A phenylalanine on a loop, next to a proline, is the landmark of this site on the DUF5004 domain-containing protein from Flavihumibacter. The binder is a 115-residue nanobody, numbered sequentially rather than by an antibody scheme. All structures and binding changes described here come from computation, not experiment.

Target sequence: MKFINLLTIACGSFLLLSCEPENFGPVIKETTDNNIAALSGTWKITSAKQTDEEASLKNSPYVSSIITNDFPYTEFQLSLESQGGLPTGFATTPGNAPRVIPFASGKWEVDNPEAPSQVAFINGTDTMRAVLGAYPSAFRSSFILKIPRVNAESGKTTMMYEYQFTKQ

Starting nanobody: EVQLVESGGGLVQTGDSLRLSCAASGSISDFFYMAWFRQAPGKQRELVARVNRDGSTVYADFAKVRFTISRDTAKQTVYLQMSSLRPEDTAVYYCAVLDGGDLYWGQGTQVTVSS

This is the structural model for those sequences.
Amino acid sequence: MKFINLLTIACGSFLLLSCEPENFGPVIKETTDNNIAALSGTWKITSAKQTDEEASLKNSPYVSSIITNDFPYTEFQLSLESQGGLPTGFATTPGNAPRVIPFASGKWEVDNPEAPSQVAFINGTDTMRAVLGAYPSAFRSSFILKIPRVNAESGKTTMMYEYQFTKQ
Amino acid sequence: EVQLVESGGGLVQTGDSLRLSCAASGSISDFFYMAWFRQAPGKQRELVARVNRDGSTVYADFAKVRFTISRDTAKQTVYLQMSSLRPEDTAVYYCAVLDGGDLYWGQGTQVTVSS
């Protein structure tokens, strides 16, 4: 339930925050060349990691594996568009890569445009949600998406996938 | 949930052949990958061979000549035919299935090649 509860809370807050926070007010300090603009562009996966969140339940040590080259993850391309410091469209070009974002195109949204921590990829009525880890800065041309696999019956996260996207 | 069951491992002599099988249970989409990996003691897990979504195959350099991967999509089963086995092929062999963004691992089957 933590991922679902987190995303549900974030999606609710995200939807409420998708409106411009001020209709007539001044620009919020230091933010129109903001984190949304930094996320805009064309990205490819350069790292993929899988973590078994149930390893202790199996009397196994916690297991985390770098899977970047096990499958053609590095073929996965993501384009993120923005306008006026707000998210707009996205497109994917996966080639033979795993479908880490399972839509060819759509719209993307974040929980807080000034400090994004969660992202939604939307295609019609279907939505895939992810946690935004590290994101771009003056010293880093990459960001991380964290995507849990959740057991439908228990609501518990069974696996965590971390994908590093690097600017093209 | 997808569950994977490997079979066909065992103890063999140098020069022998083995066929590994891995059957996936549960629902899988039309867009899935099937692969074999191996892990020797003290080493990192490495790709042996993979069948991509489009049916194309990829082999590790050590496997290109001696090993053949194949897939039966209707049975959701992947095979690894191993020929001319050598002691350095001794490892636990793992089946993997990637369906969408979800990667599932089998429990592994031991292959031991004696001199």

At the start, the binder's Tyr33, Ala35, Phe37, Arg50, Leu98 and Leu103 surround that landmark, target Phe71. CDR1 and CDR2 reach the target loop from Gly95 to Arg99, while CDR3 lies against target Gln50, Arg149 and Tyr161. Each variant is compared with the parent sequence, the best design up to that point. All mutations are in the binder.

## Variant 1: CDR2 and CDR3

With Asp54 to Ala, Gly101 to Asn and Leu103 to Arg, computed binding goes down sharply. No reliable pose emerges. In the parent, positions 54 and 101 only graze the target, whereas Leu103 packs against target Gln50, Ile67 and Phe71. A charge in that largely nonpolar spot is the likeliest problem.

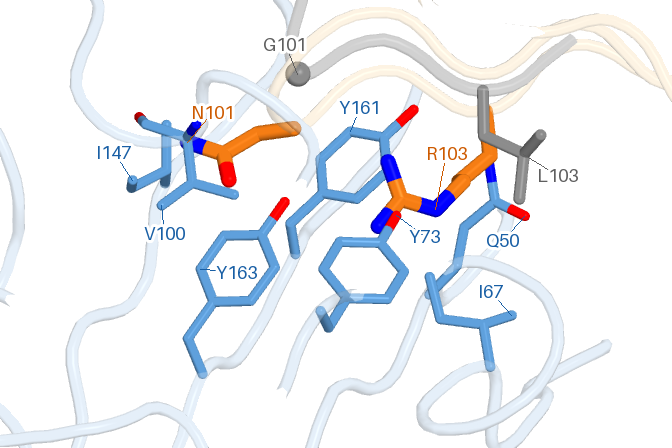
Leu103 to Arg and Gly101 to Asn, laid onto the parent's pose near target Gln50, Ile67 and Tyr161, with old side chains gray, new ones orange and target residues blue. Throughout, dashed lines are the polar contacts of just the one model drawn; the text follows the consensus of the predictions, so the two can differ.

## Variant 2: Positions 30 and 102

Asp30 to Asn with Asp102 to Glu is predicted to bind far worse. The complex cannot be modelled reliably. Asp30 in CDR1 has no stable contact to lose, and Glu would keep the charge Asp102 presents to target Arg149, so the contacts do not explain the drop.

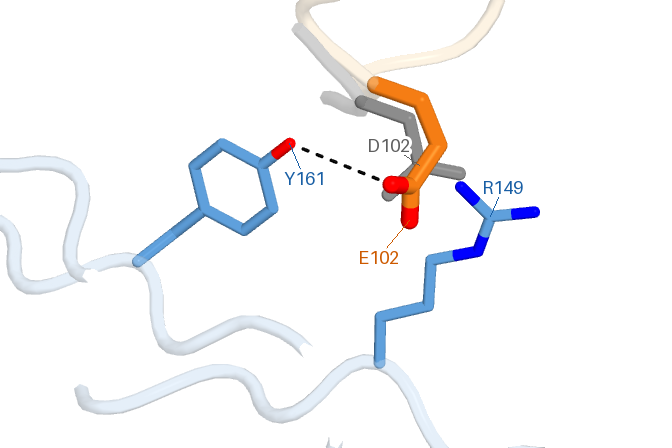
Asp102 to Glu beside target Arg149 and Tyr161.

## Variant 3: All three loops

The calculation strongly disfavors Tyr33 to His, Arg53 to Met and Tyr104 to Arg. It finds no dependable pose. The parent's Tyr33 covers target Phe71, Pro72 and Pro98, and its Arg53 hydrogen-bonds to the backbone of target Gly95. Tyr104 rests on target Arg149, where a second arginine could be repelled.

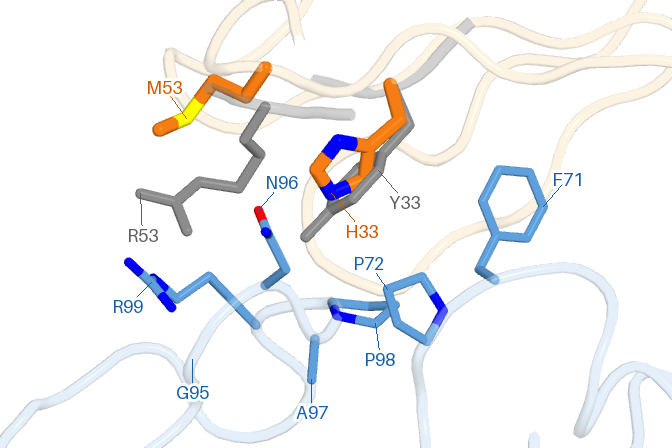
Tyr33 to His and Arg53 to Met, laid onto the parent's pose near target Phe71, Pro72 and Gly95 to Arg99.

## Variant 4: Positions 52, 54 and 102

Asn52 to Val, Asp54 to Gly and Asp102 to Glu come out far behind in the prediction. The pose is again uncertain. The two CDR2 residues only brush target Pro72 and Asn96 in the parent. Glu102, shared with variant 2, is a suspect, though it is never tested alone.

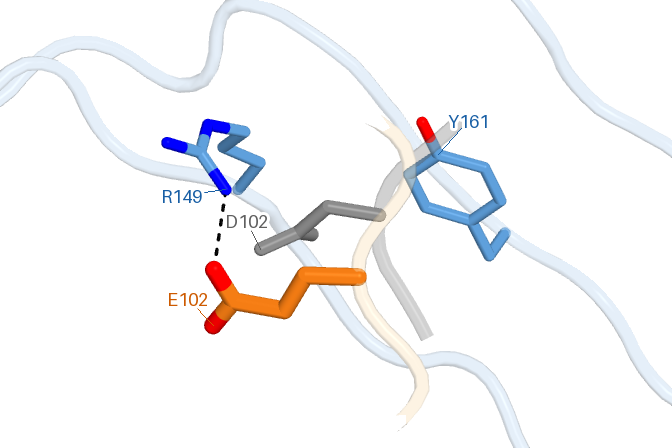
Asp102 to Glu, shown with target Arg149 and Tyr161.

## Variant 5: Positions 33, 52 and 98

Tyr33 to Asn, Asn52 to Phe and Leu98 to Ile are together predicted to bind better. This becomes the parent sequence. Asn33 still touches target Phe71 but gives up tyrosine's proline contacts and its hydrogen bonds to the backbone of target Asn96 and Ala97. Ile98 keeps leucine's packing on target Phe71 and Pro98, while Phe52 finds no lasting partner.

Elsewhere, binder Ala96 now meets target Phe71, and binder Asp102 forms a salt bridge with target Arg149 as Tyr104 lets go of it. A smaller residue at 33 may let the binder settle differently around the target's ring, but no single mutation can take the credit.

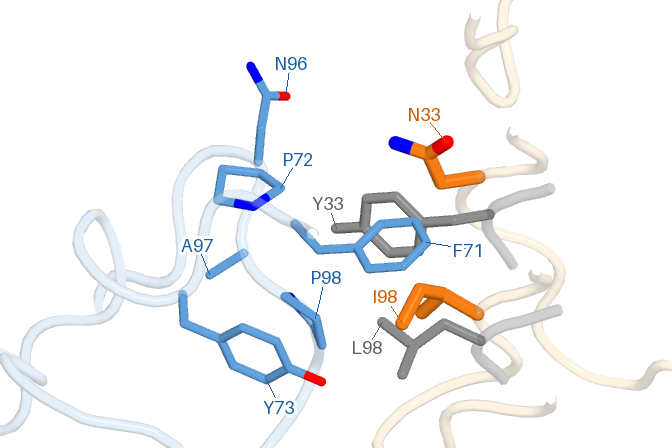
Tyr33 to Asn and Leu98 to Ile around target Phe71, Pro72 and Pro98.

## Variant 6: Positions 101 and 103

The predicted effect of Gly101 to Asp and Leu103 to Met is strongly negative. No clear pose is found. The parent's Gly101 lies close to target Arg99, Val100 and Tyr161, perhaps leaving little room for a side chain. Methionine is nonpolar but may not reproduce leucine's fit against target Ile67 and Phe71.

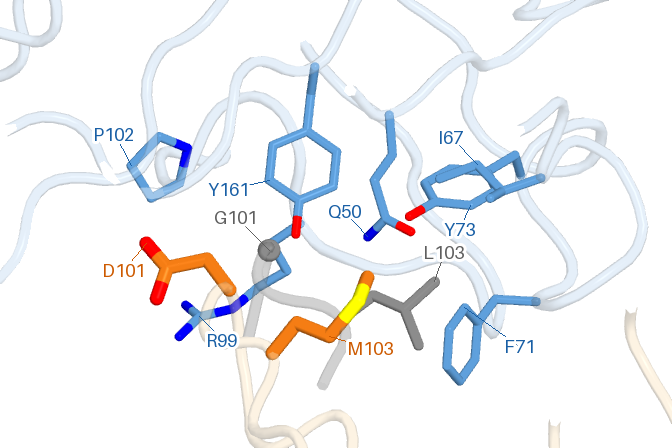
Leu103 to Met and Gly101 to Asp near target Ile67, Phe71, Arg99 and Tyr161.

## Variant 7: Positions 32 and 98

Computed binding falls steeply with Phe32 to Thr and Ile98 to Ser. The pose shifts, Thr32 lacks phenylalanine's packing on target Asn96 and Ala97, and binder Gly100 loses its backbone hydrogen bond to target Arg99. Ser98 still reaches target Phe71 and Pro98, but a small polar group probably covers them poorly.

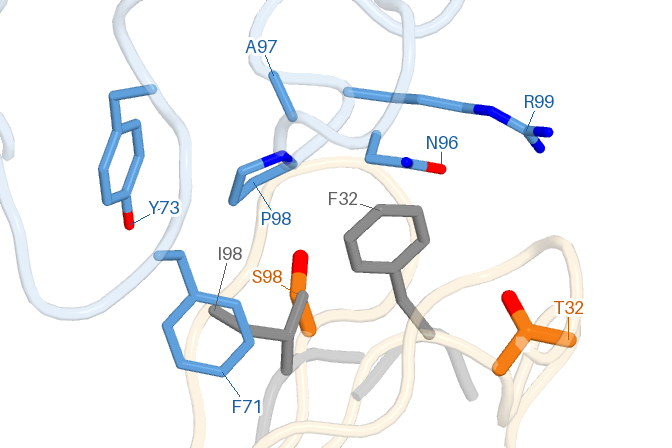
Ile98 to Ser and Phe32 to Thr near target Phe71, Asn96, Ala97 and Pro98.

## Variant 8: Positions 98, 101 and 103

Ile98 to Leu, Gly101 to Glu and Leu103 to Glu give a design predicted to bind much worse. Its placement is unresolved. Leu98 merely restores the starting residue, so the glutamates are more suspect, particularly at 103, where a charge would face target Ile67 and Phe71.

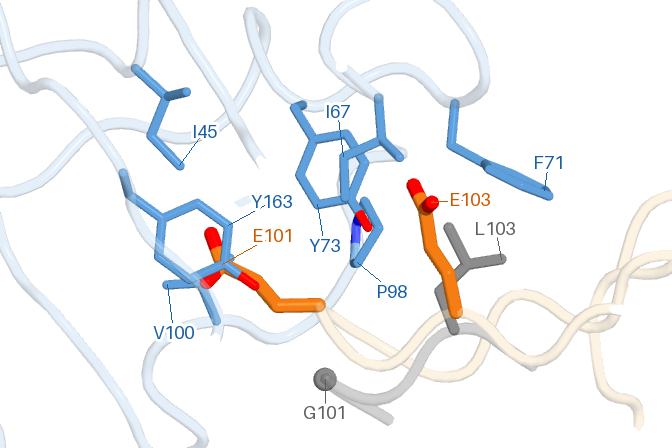
Leu103 to Glu and Gly101 to Glu, laid onto the parent's pose near target Ile67, Phe71 and Val100.

## Variant 9: Positions 98 and 103

Ile98 to Phe with Leu103 to Ala is heavily disfavored by the calculation. No trustworthy pose results. Both parent residues pack on target Phe71. A ring at 98 may crowd it, while alanine at 103 would leave a gap beside target Ile67.

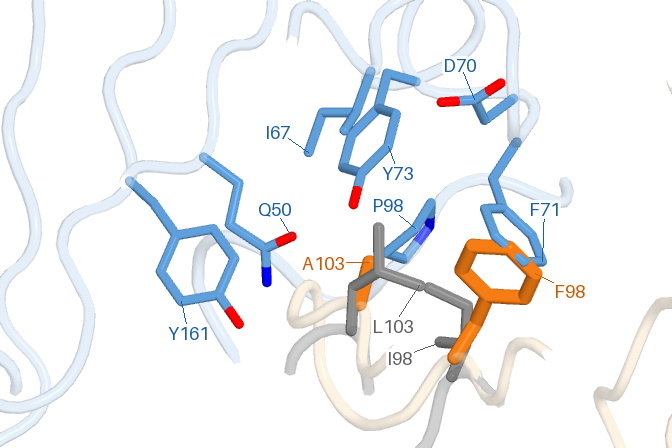
Leu103 to Ala and Ile98 to Phe, laid onto the parent's pose around target Ile67, Phe71 and Pro98.

## Variant 10: Positions 50, 96 and 98

For Arg50 to Trp, Ala96 to Leu and Ile98 to Leu, the predicted effect is large and negative. The binder has no well-defined pose. The parent's Arg50 hydrogen-bonds to the backbone of target Asp70, and its Ala96 touches target Phe71. Enlarging both may overfill the space around that ring.

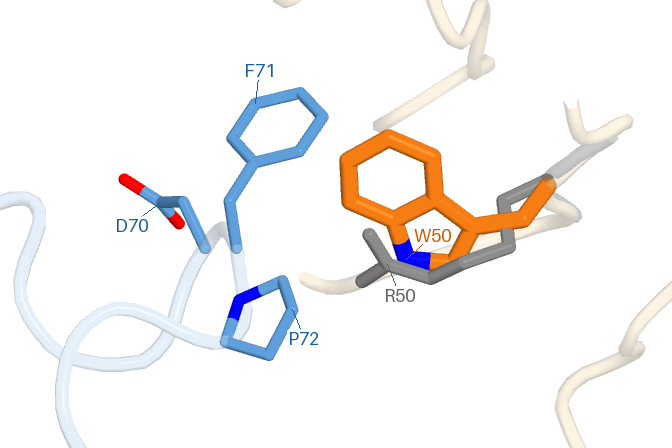
Arg50 to Trp, laid onto the parent's pose beside target Asp70, Phe71 and Pro72.

## Variant 11: Positions 30, 32 and 101

Asp30 to Leu, Phe32 to Tyr and Gly101 to Ser finish far behind in the prediction. Leu30 and Tyr32 make no stable contacts, where the parent grazes target Arg99 and packs on target Asn96 and Ala97. Ser101 gains packing on target Val100 and a hydrogen bond to target Arg149. The contacts hardly explain so large a loss, though giving up glycine may strain CDR3.

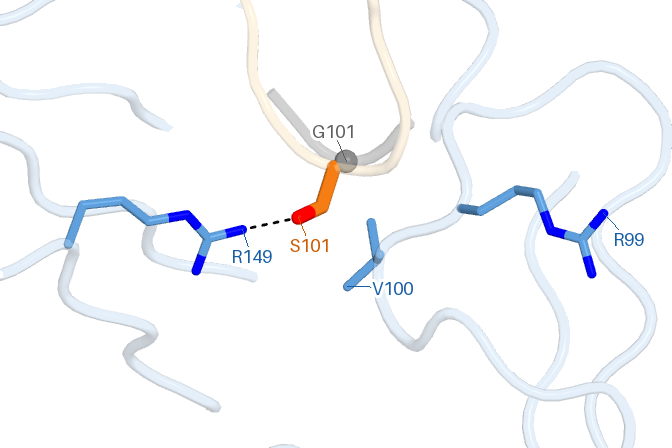
Gly101 to Ser among target Arg99, Val100 and Arg149.

## Variant 12: Positions 30 and 102

With Asp30 to Tyr and Asp102 to Gly, computed binding goes far down. The model offers no reliable pose. Asp30 is peripheral, but glycine at 102 removes the side chain that forms the salt bridge to target Arg149 and may also loosen the loop.

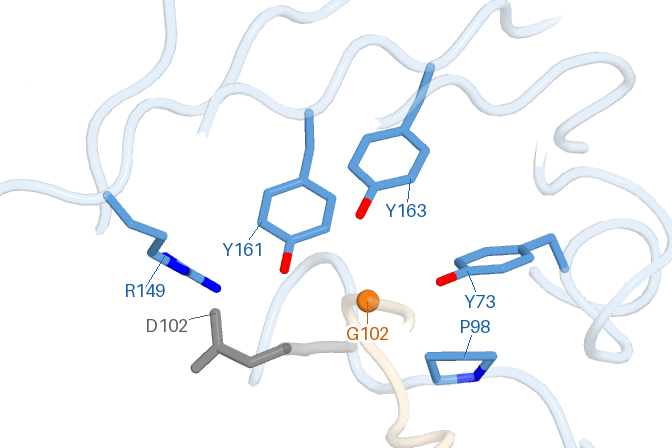
Asp102 to Gly, laid onto the parent's pose near target Arg149, Tyr161 and Tyr163.

## Variant 13: Positions 32 and 52

Phe32 to Met with Phe52 to Asn comes out ahead in the prediction. It is the new parent sequence, retaining Asn33 and Ile98. Met32 gives up the packing on target Asn96 and Ala97, so that contact appears dispensable. The restored Asn52 packs on target Asn96, and binder Asp54 hydrogen-bonds to the same residue. Binder Arg50 gains contact with target Pro72, while binder Phe37 leaves target Phe71.

Polar CDR2 residues plausibly suit the target's asparagine better than a phenylalanine without a partner, although the two mutations cannot be separated.

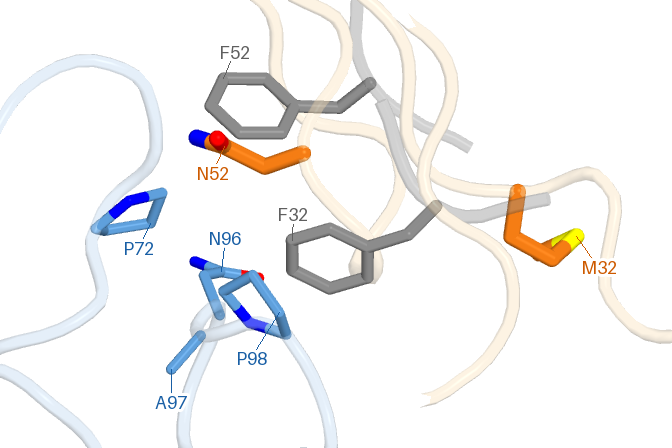
Phe52 to Asn and Phe32 to Met near target Pro72, Asn96 and Ala97.

## Variant 14: Positions 101, 103 and 104

Gly101 to Asn, Leu103 to Ile and Tyr104 to Val are predicted to bind worse. Asn101 packs on target Val100, but the backbone hydrogen bonds from binder positions 100 and 101 to target Arg99 disappear. Ile103 keeps target Ile67, Phe71 and Tyr161 yet loses target Gln50, as does binder Trp105. Val104 lacks the contact Tyr104 makes with target Arg149 in this parent. New contacts from binder Phe37 and Arg53 apparently do not compensate.

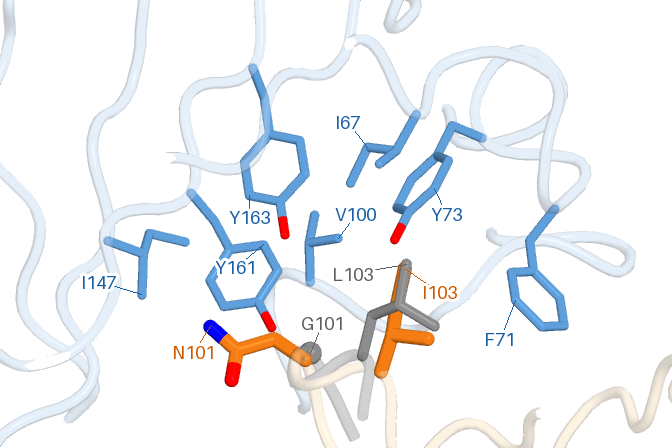
Leu103 to Ile and Gly101 to Asn near target Ile67, Phe71, Val100 and Tyr161.

## Variant 15: Positions 33, 103 and 104

The calculation strongly disfavors Asn33 to Leu, Leu103 to Gln and Tyr104 to Asp. Several contacts are gained: Leu33 adds target Pro98, Gln103 hydrogen-bonds to target Tyr73, and Asp104 forms a salt bridge with target Arg149. However, position 103 loses target Ile67 and Gln50, and binder Asp54 releases target Asn96. The new polar bonds may not repay the cost of shedding water.

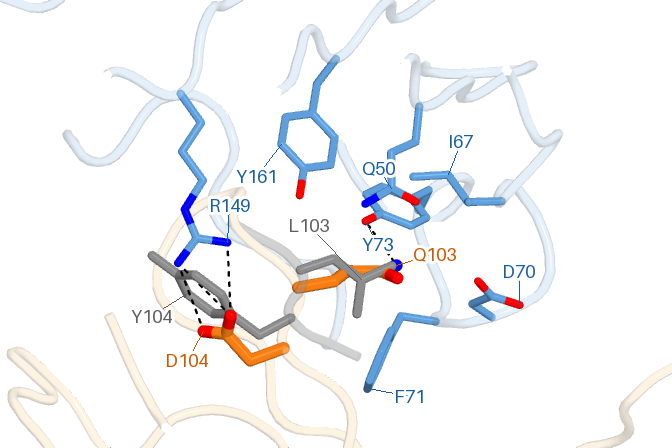
Leu103 to Gln and Tyr104 to Asp near target Ile67, Phe71, Tyr73 and Arg149.

## Variant 16: Positions 101 and 102

Gly101 to Phe with Asp102 to Glu sends computed binding down sharply. Phe101 packs on target Ile147 and Tyr161, and Glu102 adds a salt bridge to target Arg149. Both binder positions 100 and 101 lose their backbone hydrogen bonds to target Arg99, suggesting that the loop's shape matters more than the added contacts.

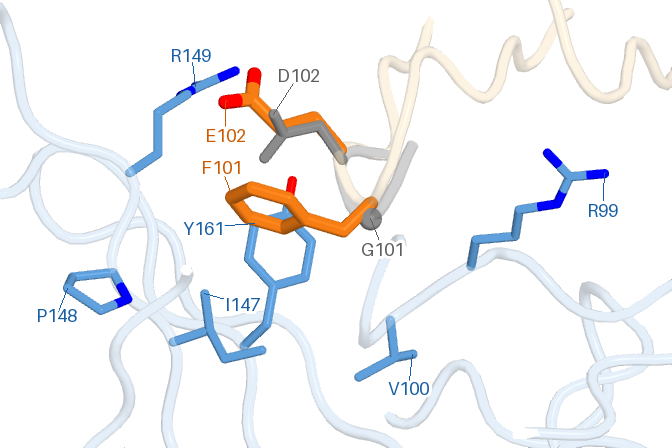
Gly101 to Phe and Asp102 to Glu near target Arg99, Ile147, Arg149 and Tyr161.

## Variant 17: Positions 100 and 104

The predicted effect of Gly100 to Asn and Tyr104 to Phe is negative. Phe104 packs on target Arg149 as tyrosine does, and binder Asp102 gains a hydrogen bond to target Tyr161. Asn100 only skims target Arg99 and Pro102, and the backbone pairing with Arg99 is again lost, which points toward the glycine replacement.

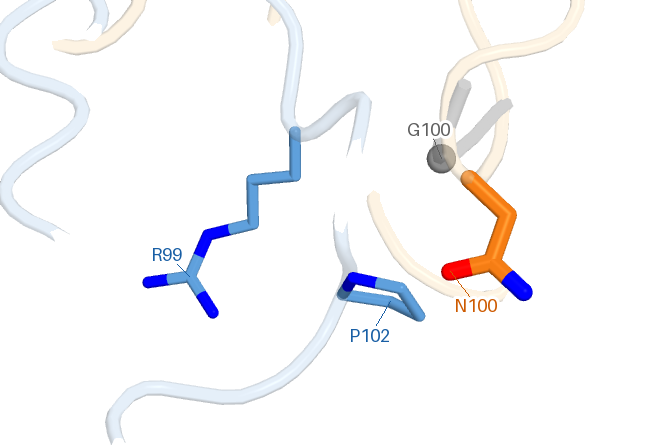
Gly100 to Asn beside target Arg99 and Pro102.

## What this target wants

The best design is variant 13, which differs from the start by Phe32 to Met, Tyr33 to Asn and Leu98 to Ile. It is predicted to bind far better than the starting nanobody, with a confidently modelled interface.

Final nanobody: EVQLVESGGGLVQTGDSLRLSCAASGSISDFMNMAWFRQAPGKQRELVARVNRDGSTVYADFAKVRFTISRDTAKQTVYLQMSSLRPEDTAVYYCAVIDGGDLYWGQGTQVTVSS

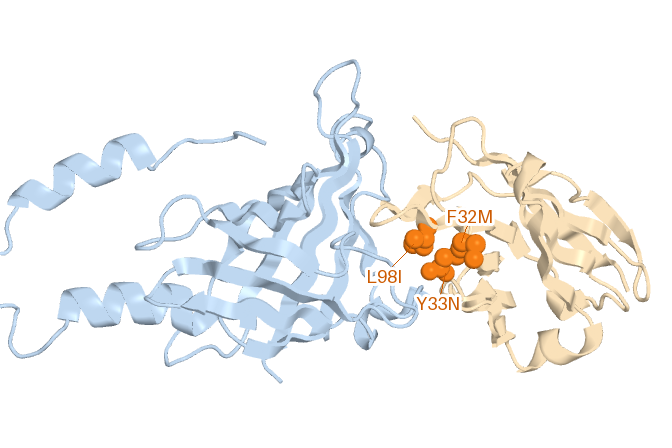
The final complex, with the target pale blue, the binder pale orange and side chains that differ from the start as orange spheres.

Because every variant combines mutations, preferences at single positions are inferences. The predictions favor a snug enclosure for target Phe71, built from small binder residues at 33, 35 and 96, Arg50, and aliphatic Ile98 and Leu103. Leu103 also packs on target Ile67 and hydrogen-bonds through its backbone to target Gln50 and Tyr161, and every variant replacing it falls behind.

Around that core, the calculation favors binder Gly100 and Gly101 for backbone pairing with target Arg99, binder Asp102 and an aromatic residue at 104 against target Arg149, and polar binder Asn52 and Asp54 at target Asn96. The framework contributes too, with binder Phe37, Arg45 and Trp105 meeting target Asp70. The predictions argue against charged or polar side chains at binder position 103, extra bulk around target Phe71, and trading the CDR3 glycines' backbone bonds for new side-chain contacts.